# Tuning a nanobody against an Algimonas HPt domain

The target was an HPt domain-containing protein from Algimonas.

Target sequence (possibly one domain of the protein): MSERQIDFDHLNKYVGGDVALTREIFGLFVHQTEMWGRGLDPASDDDVWESVTHSLKGSAKAVGAVNLATLCEAAEALVGDKRRMGARDVAVQNIEFAIEQIRTEIQRWEHAQSLKDLRGE

Starting nanobody, numbered sequentially along the chain: QVQLVESGGGLVRPGGSLRLSCAASGSNFDAVSMGWYRQAPGKQRELVARILRNGTMEYADSVKGRFTISRDNAKNAVYLQMNSLKPEDTAVYYCNALRFDGGLESYWGQGTQVTVSS

Predicted complex (target, then binder):
């Protein structure tokens, strides 16, 4: 069984299982991760790096994506004395992979809802 | 800190109308969802109406055709026009807003009493 990246129990505290609101939240996640992901550059100034990773962490927390949130928090710390050669490159690779896993999970969720909508469920 | 400020509750006869208003106080506040829940004595809080940023509206079956929700995004305000009120609509009505910024954050008003009594 594949490891789930989205914590639906967390999400349901806010949306109560509402499909339309969940779809809106997932759309915001995809949009925000595309927008901030374009700025996820190991060569960025510390301020830019912190801002981008912090924003991605927020998007992760919104959908209960604990793994992505943890990766973003660790990446956020890679500034100043803690900015080591190659560390940001690895962080970017891990973050991008985690985002793609979540996007795939969202697509699977959307497909399942579309089938329910066609049957009137 | 963002606070939701409700108004418009009160006592009304069956068949009457009330308009509830709710606005976020403070700085600009962009909510994914704004809406109204209600709680009658001894019952669980239930969704009455919700309106998303994109204009999608949802209503509880018990209020469809009688209640109309609307939203002013510039003012971060939501309104509930309640027509053809029934004693069964008697409850404390709570404004709710859901924000997507640094995570999901849910904000609730203090509640406003709506009483429909013959």
């Amino acid at each position: 069984m594949s490891e789930r990246q989205i914590d639906f129990d967390h999400l349901n505290k806010y949306v109560g299982g509402d499909v339309a609101l969940t779809r809106e939240i997932f759309g915001l996640f995809v949009h925000q991760t595309e927008m901030w992901g374009r700025g996820l550059d190991p060569a960025s100034d510390d301020d830019v790096w912190e801002s981008v990773t912090h924003s991605l962490k927020g998007s992760a927390k919104a959908v209960g994506a604990v793994n992505l949130a943890t990766l973003c928090e660790a990446a956020e710390a890679l500034v100043g004395d803690k900015r080591r050669m190659g560390a940001r490159d690895v962080a970017v690779q891990n973050i991008e992979f985690a985002i793609e896993q979540i996007r795939t999970e969202i697509q699977r969720w959307e497909h399942a809802q579309s089938l329910k909508d066609l049957r009137g469920e | 800190q963002v606070q939701l400020v409700e108004s418009g509750g009160g006592l009304v006869r069956p068949g009457g109308s009330l308009r509830l208003s709710c606005a976020a106080s403070g700085s600009n506040f962009d909510a994914v969802s704004m809406g109204w829940y209600r709680q009658a004595p001894g019952k669980q809080r239930e969704l009455v109406a919700r309106i998303l940023r994109n204009g999608t509206m949802e209503y509880a079956d018990s209020v469809k055709g009688r209640f109309t929700i609307s939203r002013d995004n510039a003012k971060n305000a939501v309104y509930l026009q309640m027509n053809s009120l029934k004693p069964e609509d008697t409850a404390v009505y709570y404004c709710n807003a859901l924000r997507f910024d640094g995570g999901l954050e849910s904000y609730w008003g203090q509640g406003t009493q709506v009483t429909v009594s013959s």

None of these binders was made or tested; all structures and binding effects are predictions.

## Mutant 1: L98Y + F100Y + G102A

With L98Y + F100Y + G102A, the nanobody was predicted to bind far more loosely. In its CDR3 loop, Leu98 had rested against the target's Tyr14 and Leu21, Phe100 against Ile25, Leu28, Gln32 and Ala62, and Gly102 had grazed Gly58. The mutant could not be placed reliably on the target, so no single substitution could be blamed. The starting design remained the parent sequence.

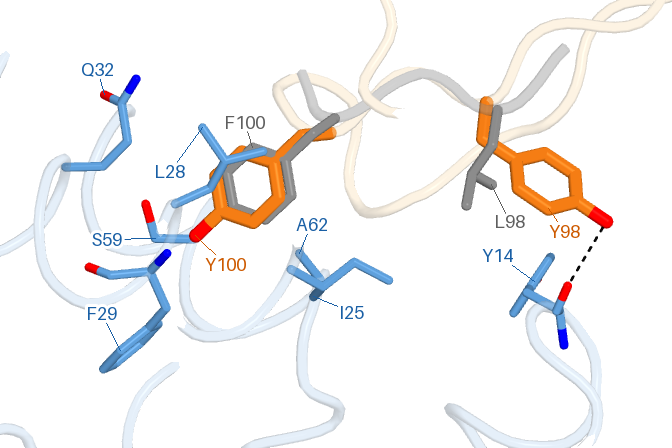
F100Y and L98Y near the target's Tyr14, Ile25, Leu28 and Ala62, with old side chains in gray, new ones in orange and target residues in blue. The close-ups each come from a single predicted structure, whose polar contacts are dashed; the description keeps to bonds found in a majority of the models.

## Mutant 2: E58K

Once E58K was made, the binder was expected to grip the target more tightly. Glu58 in CDR2 had placed a negative charge near the target's negative Asp18. Lys58 only brushed that residue, so the gain probably came from ending the repulsion. Elsewhere, the target's Leu21 gained contact with the binder's Val32 and lost it with Arg50. E58K joined the parent sequence.

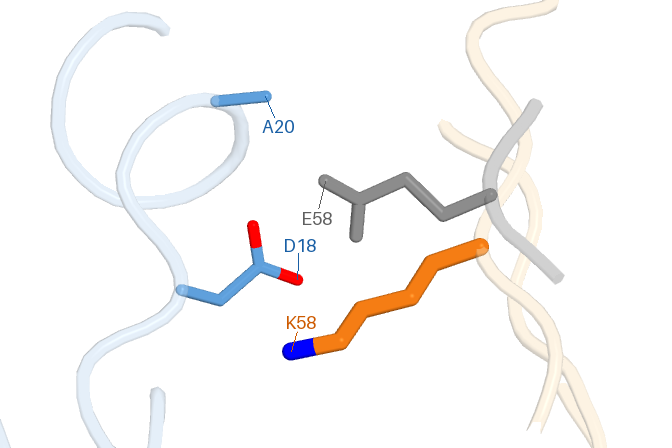
E58K beside the target's Asp18 and Ala20.

## Mutant 3: V32A

The modelled interface after V32A was less stable. Val32 in CDR1 had nestled against the target's Leu21, Glu24 and Leu28, which the shorter alanine hardly reached. Trimming the side chain likely left this largely hydrophobic patch underfilled. Valine stayed.

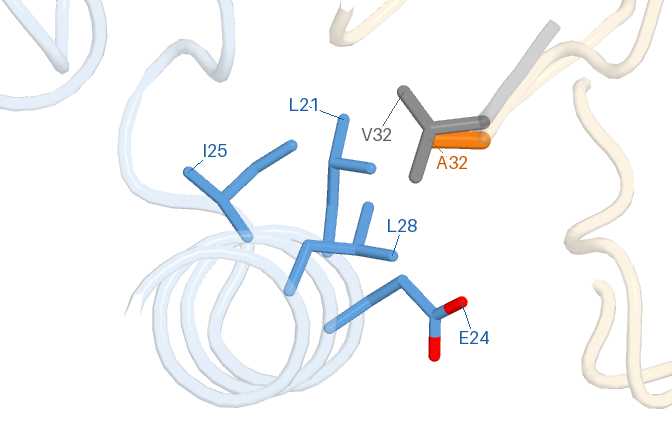
V32A with the target's Leu21, Glu24, Ile25 and Leu28.

## Mutant 4: N54S + T56I + D101G

Our model suggested that N54S + T56I + D101G enhanced recognition of the target. In CDR2, Asn54 had only skimmed the target's Glu24, whereas Ser54 hydrogen-bonded to it. Ile56, like the threonine before it, stayed at the fringe of the target's Ala20. In CDR3, Asp101 had lacked a steady partner, and Gly101 lightly touched the target's Gly58 and Ser59.

The binder's Leu52 also picked up Glu24, and its Phe100 picked up Ser59. A closer overall fit may have helped, though the credit could not be divided. All three substitutions were carried forward.

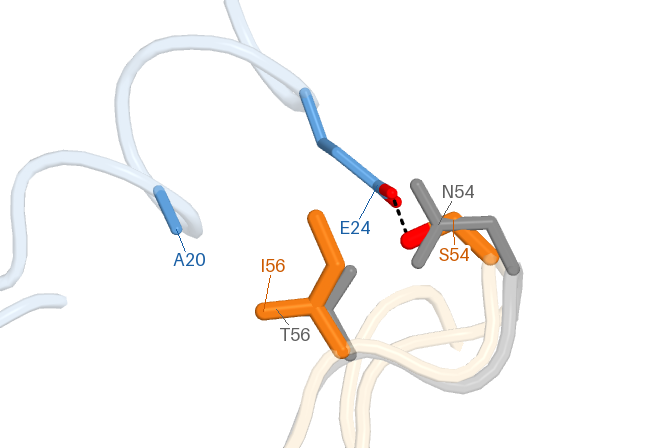
N54S and T56I near the target's Ala20 and Glu24.

## Mutant 5: S54R

S54R was computed to be roughly affinity-neutral. Arginine replaced serine's hydrogen bond to the target's Glu24 with a salt bridge, while the binder's Leu52 lost contact with that glutamate. The gain and loss may have cancelled, and the parent sequence kept Ser54.

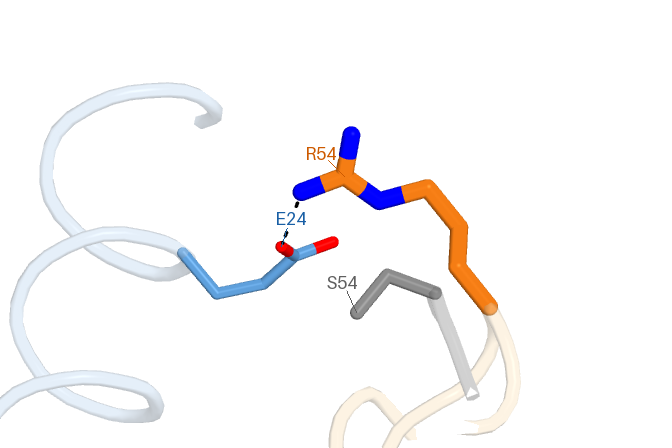
S54R next to the target's Glu24.

## Mutant 6: L104V

The L104V binder was predicted to hold the target much more loosely. Leu104 in CDR3 had lain against the target's Tyr14, Ile25 and Ala62, and valine no longer reached Ile25. The binder's Leu98 also lost Leu21, and its Phe100 lost Ser59. Leucine's extra length seemed to help seat the whole loop, and it was retained.

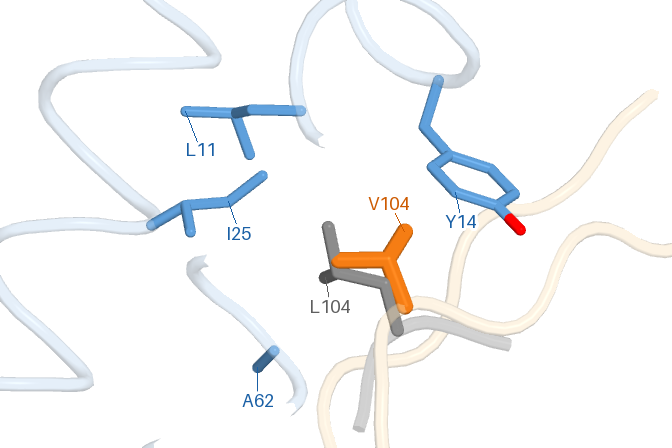
L104V among the target's Leu11, Tyr14, Ile25 and Ala62.

## Mutant 7: D30S + G102D

Once D30S + G102D was in place, the expected grip tightened. Position 30 in CDR1 made no lasting contact as either residue. Gly102 had merely grazed the target's Gly58 and Lys61, but Asp102 formed a salt bridge with Lys61. That charge pair was the likelier cause, although neither substitution was tried alone. Both entered the parent sequence.

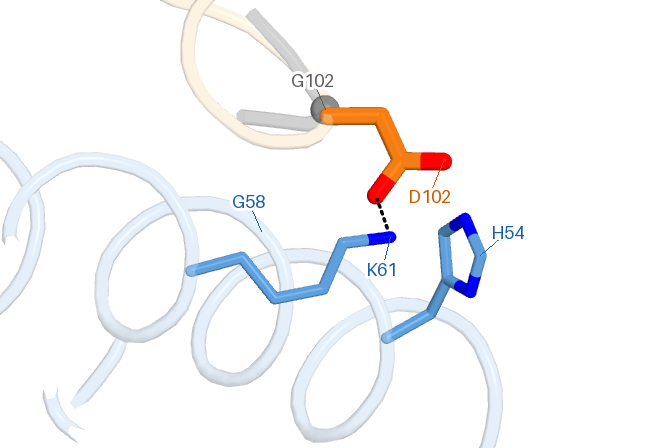
G102D near the target's His54, Gly58 and Lys61.

## Mutant 8: S33F + S54Y

After S33F + S54Y, the modelled interface was far less stable. Phe33 in CDR1 met the target's Leu21, as serine had, but Tyr54 gave up the hydrogen bond to Glu24. The binder's Val32 and Leu98 lost Leu21, and its Leu52 lost Glu24, despite a new salt bridge from Lys58 to the target's Asp18. One or both bulky rings may have pushed neighbours out of position. Both serines stayed.

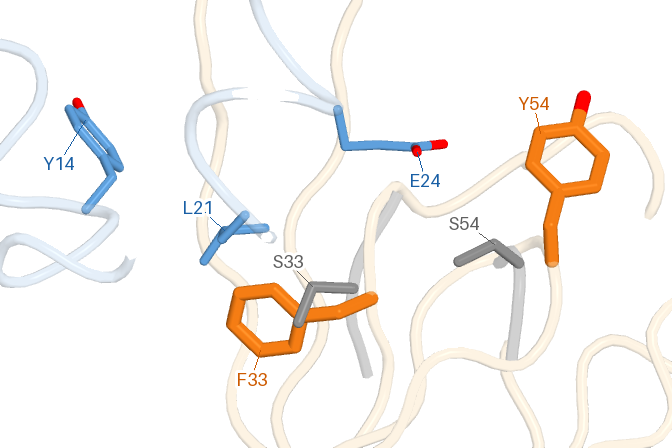
S33F and S54Y with the target's Tyr14, Leu21 and Glu24.

## Mutant 9: F100V

The model indicated that F100V greatly hindered recognition. The ring of Phe100 had spanned the target's Ile25, Leu28, Phe29, Gln32, Ser59 and Ala62, and valine kept only Leu28. A new backbone hydrogen bond between the binder's Ser54 and the target's Glu24 did not compensate. Valine was probably too small for this broad pocket, and it was dropped.

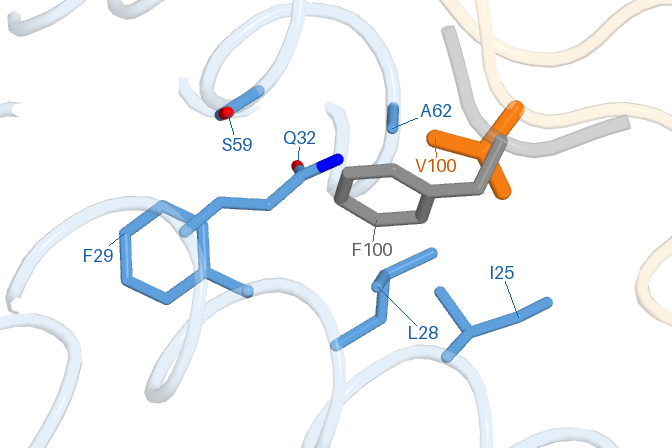
F100V amid the target's Ile25, Leu28, Phe29, Gln32, Ser59 and Ala62.

## Mutant 10: L98P

L98P came out as strongly affinity-reducing in the predictions. Leucine had covered the target's Tyr14 and Leu21, and with proline no dependable binding arrangement emerged. Proline has a shorter reach and restricts the backbone, so it may have distorted CDR3. Leu98 remained.

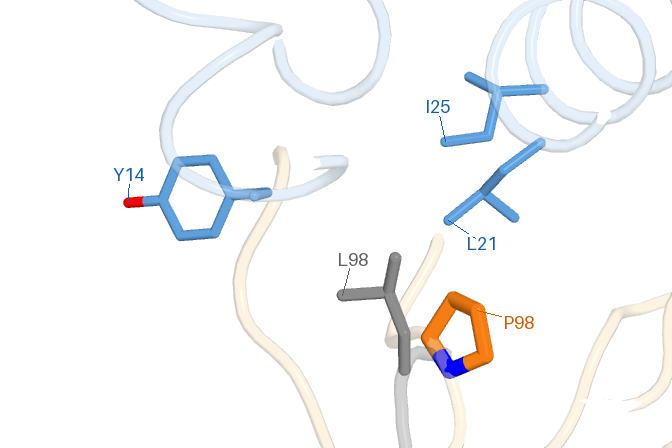
L98P near the target's Tyr14, Leu21 and Ile25.

## Mutant 11: F29S + F100L + S106Q

With F29S + F100L + S106Q, predicted binding was looser. The binder's positions 29 (CDR1) and 106 (CDR3) had no steady target contact before or after. Leu100 held the target's Leu28, Gln32 and Ala62 but let go of Ile25, Phe29 and Ser59, suggesting a partly filled pocket. The binder's Ser33 also lost Leu21, while Ser54 gained a backbone hydrogen bond with Glu24. None of the three was kept.

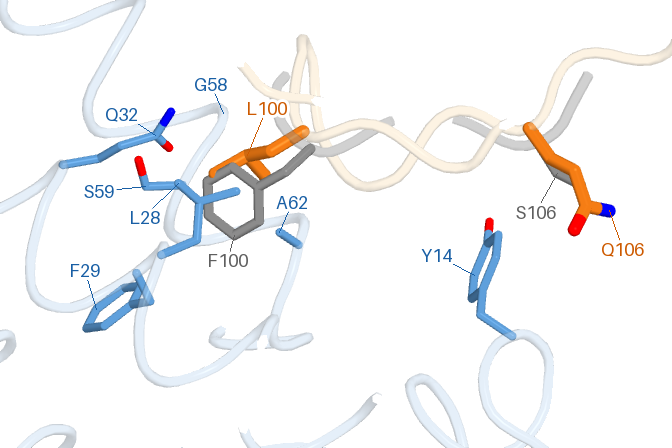
F100L and S106Q with the target's Tyr14, Leu28, Phe29, Gln32 and Ala62.

## Mutant 12: R53L + F100H

Once R53L + F100H was made, the expected grip was far weaker. Position 53 in CDR2 only brushed the target's Glu24 either way. His100 retained the target's Ile25, Leu28 and Ala62 but lost Phe29, Gln32 and Ser59. Its smaller, more polar ring probably suited the pocket poorly, though removing a positive charge near Glu24 could also have mattered. The parent sequence stood.

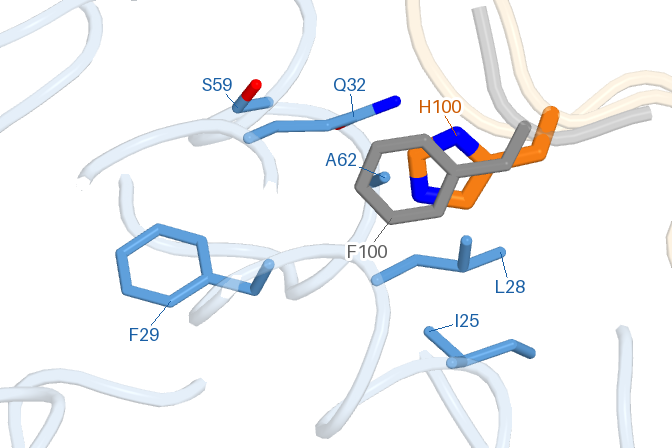
F100H with the target's Ile25, Leu28, Phe29, Gln32, Ser59 and Ala62.

## Mutant 13: S106Q

The modelled interface after S106Q alone was about as stable as before. Glutamine reached the target's Tyr14, which serine did not steadily touch in the parent sequence, but the contact brought no evident benefit. This suggested that the loss in mutant 11 came from its other substitutions. Ser106 stayed.

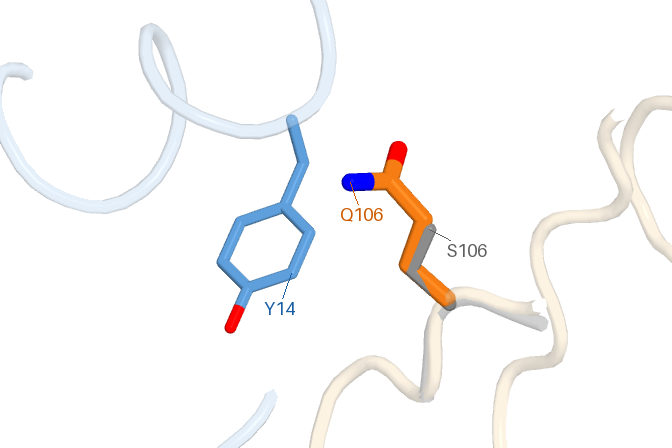
S106Q beside the target's Tyr14.

## Mutant 14: L52I + R53Y + G103S

Our model suggested that L52I + R53Y + G103S hindered recognition. Ile52 preserved leucine's contacts with the target's Ala20, Leu21 and Glu24, while Tyr53 lost arginine's faint touch on Glu24. Gly103 in CDR3 had made a backbone-to-backbone hydrogen bond with the target's Gly58; Ser103 leaned on Lys61 instead.

The binder also lost the Ser54 hydrogen bond, the Asp102 salt bridge and Phe100's contact with the target's Ser59. Both loops may have shifted, and the mutant was set aside.

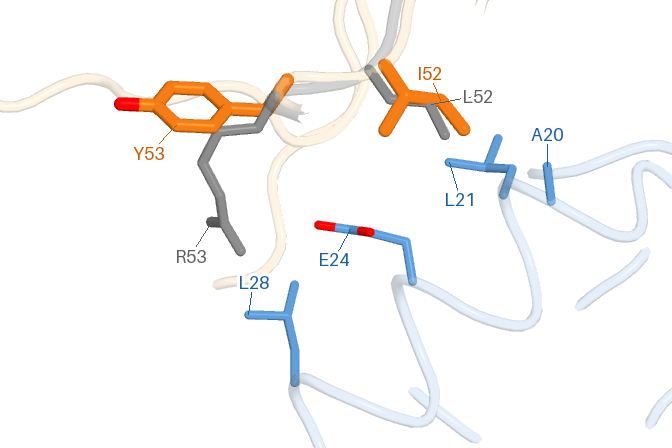
L52I and R53Y near the target's Ala20, Leu21, Glu24 and Leu28.

## Mutant 15: F100Y + G103S

F100Y + G103S was computed to reduce affinity sharply. Tyr100 kept much of phenylalanine's footprint and hydrogen-bonded to the backbone of the target's Phe29, but no longer nestled against that residue or Ser59. With Ser103, the backbone bond to the target's Gly58 and the neighbouring Asp102 salt bridge again disappeared. That repetition hinted that the loop needed glycine's small size or flexibility, although tyrosine's share of the loss was unresolved. Neither was adopted.

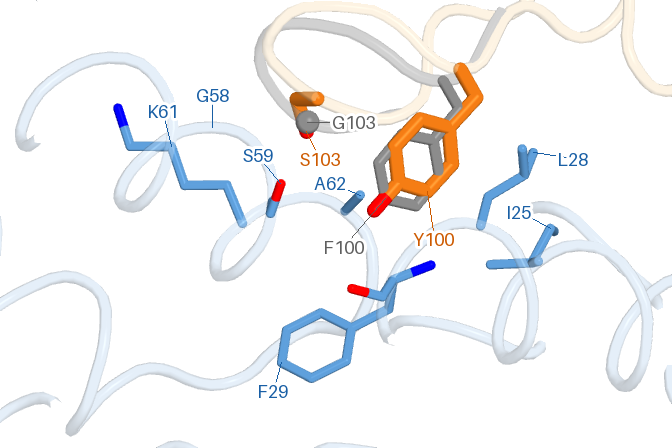
F100Y and G103S with the target's Ile25, Phe29, Gly58, Lys61 and Ala62.

## Mutant 16: K58N + L98F

The K58N + L98F binder was predicted to bind far more loosely. Asn58, like lysine, only skimmed the target's Asp18, but it offered no complementary charge. Phe98 kept the target's Tyr14 and lost Leu21, as though the rigid ring fitted less well than leucine. The binder's Ser33 also lost Leu21, while Ile56 gained Ala20 and Ser54 gained a backbone hydrogen bond with Glu24. The parent sequence was unchanged.

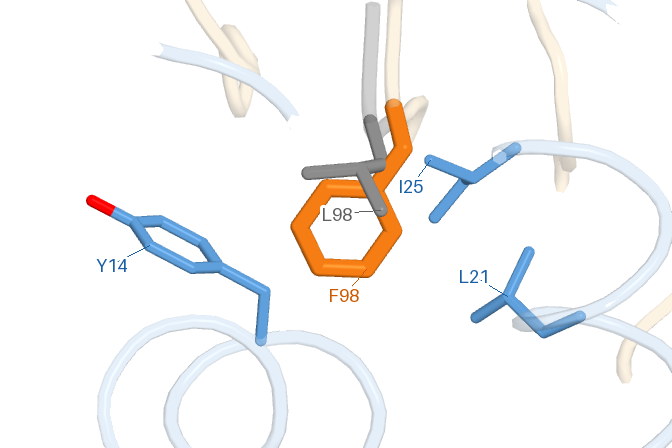
L98F near the target's Tyr14, Leu21 and Ile25.

## What the predictions favor

The best design was mutant 7, carrying D30S + N54S + T56I + E58K + D101G + G102D. Its interface was confidently modelled, and it was predicted to bind far better than the starting nanobody.

Final sequence: QVQLVESGGGLVRPGGSLRLSCAASGSNFSAVSMGWYRQAPGKQRELVARILRSGIMKYADSVKGRFTISRDNAKNAVYLQMNSLKPEDTAVYYCNALRFGDGLESYWGQGTQVTVSS

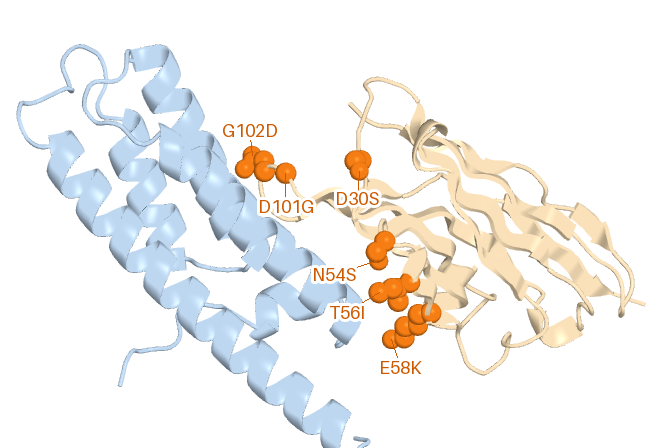
The final complex, with the target in pale blue, the binder in pale orange and the side chains that differ from the start as orange spheres.

The predictions favored a closely fitted hydrophobic core against the target's helices. The binder's Phe100 filled the pocket around the target's Ile25, Leu28, Phe29 and Ala62. Leu104 spanned the target's Tyr14, Ile25 and Ala62, while Leu98, Val32 and Leu52 gathered around its Leu21. Shortening the side chain at 32, 100 or 104 was unfavorable, and every mutant that replaced Leu98 or Phe100 fared worse.

Around that core, the models preferred complementary polar groups: the binder's Arg50 and a non-acidic residue such as Lys58 near the target's Asp18, serine or arginine at 54 for its Glu24, and Asp102 for its Lys61. Gly103 supplied a backbone bond to the target's Gly58. The predictions argued against a negative charge at 58 and proline at 98 and, less firmly because they came with other substitutions, against serine at 103 and bulky rings at 33 and 54.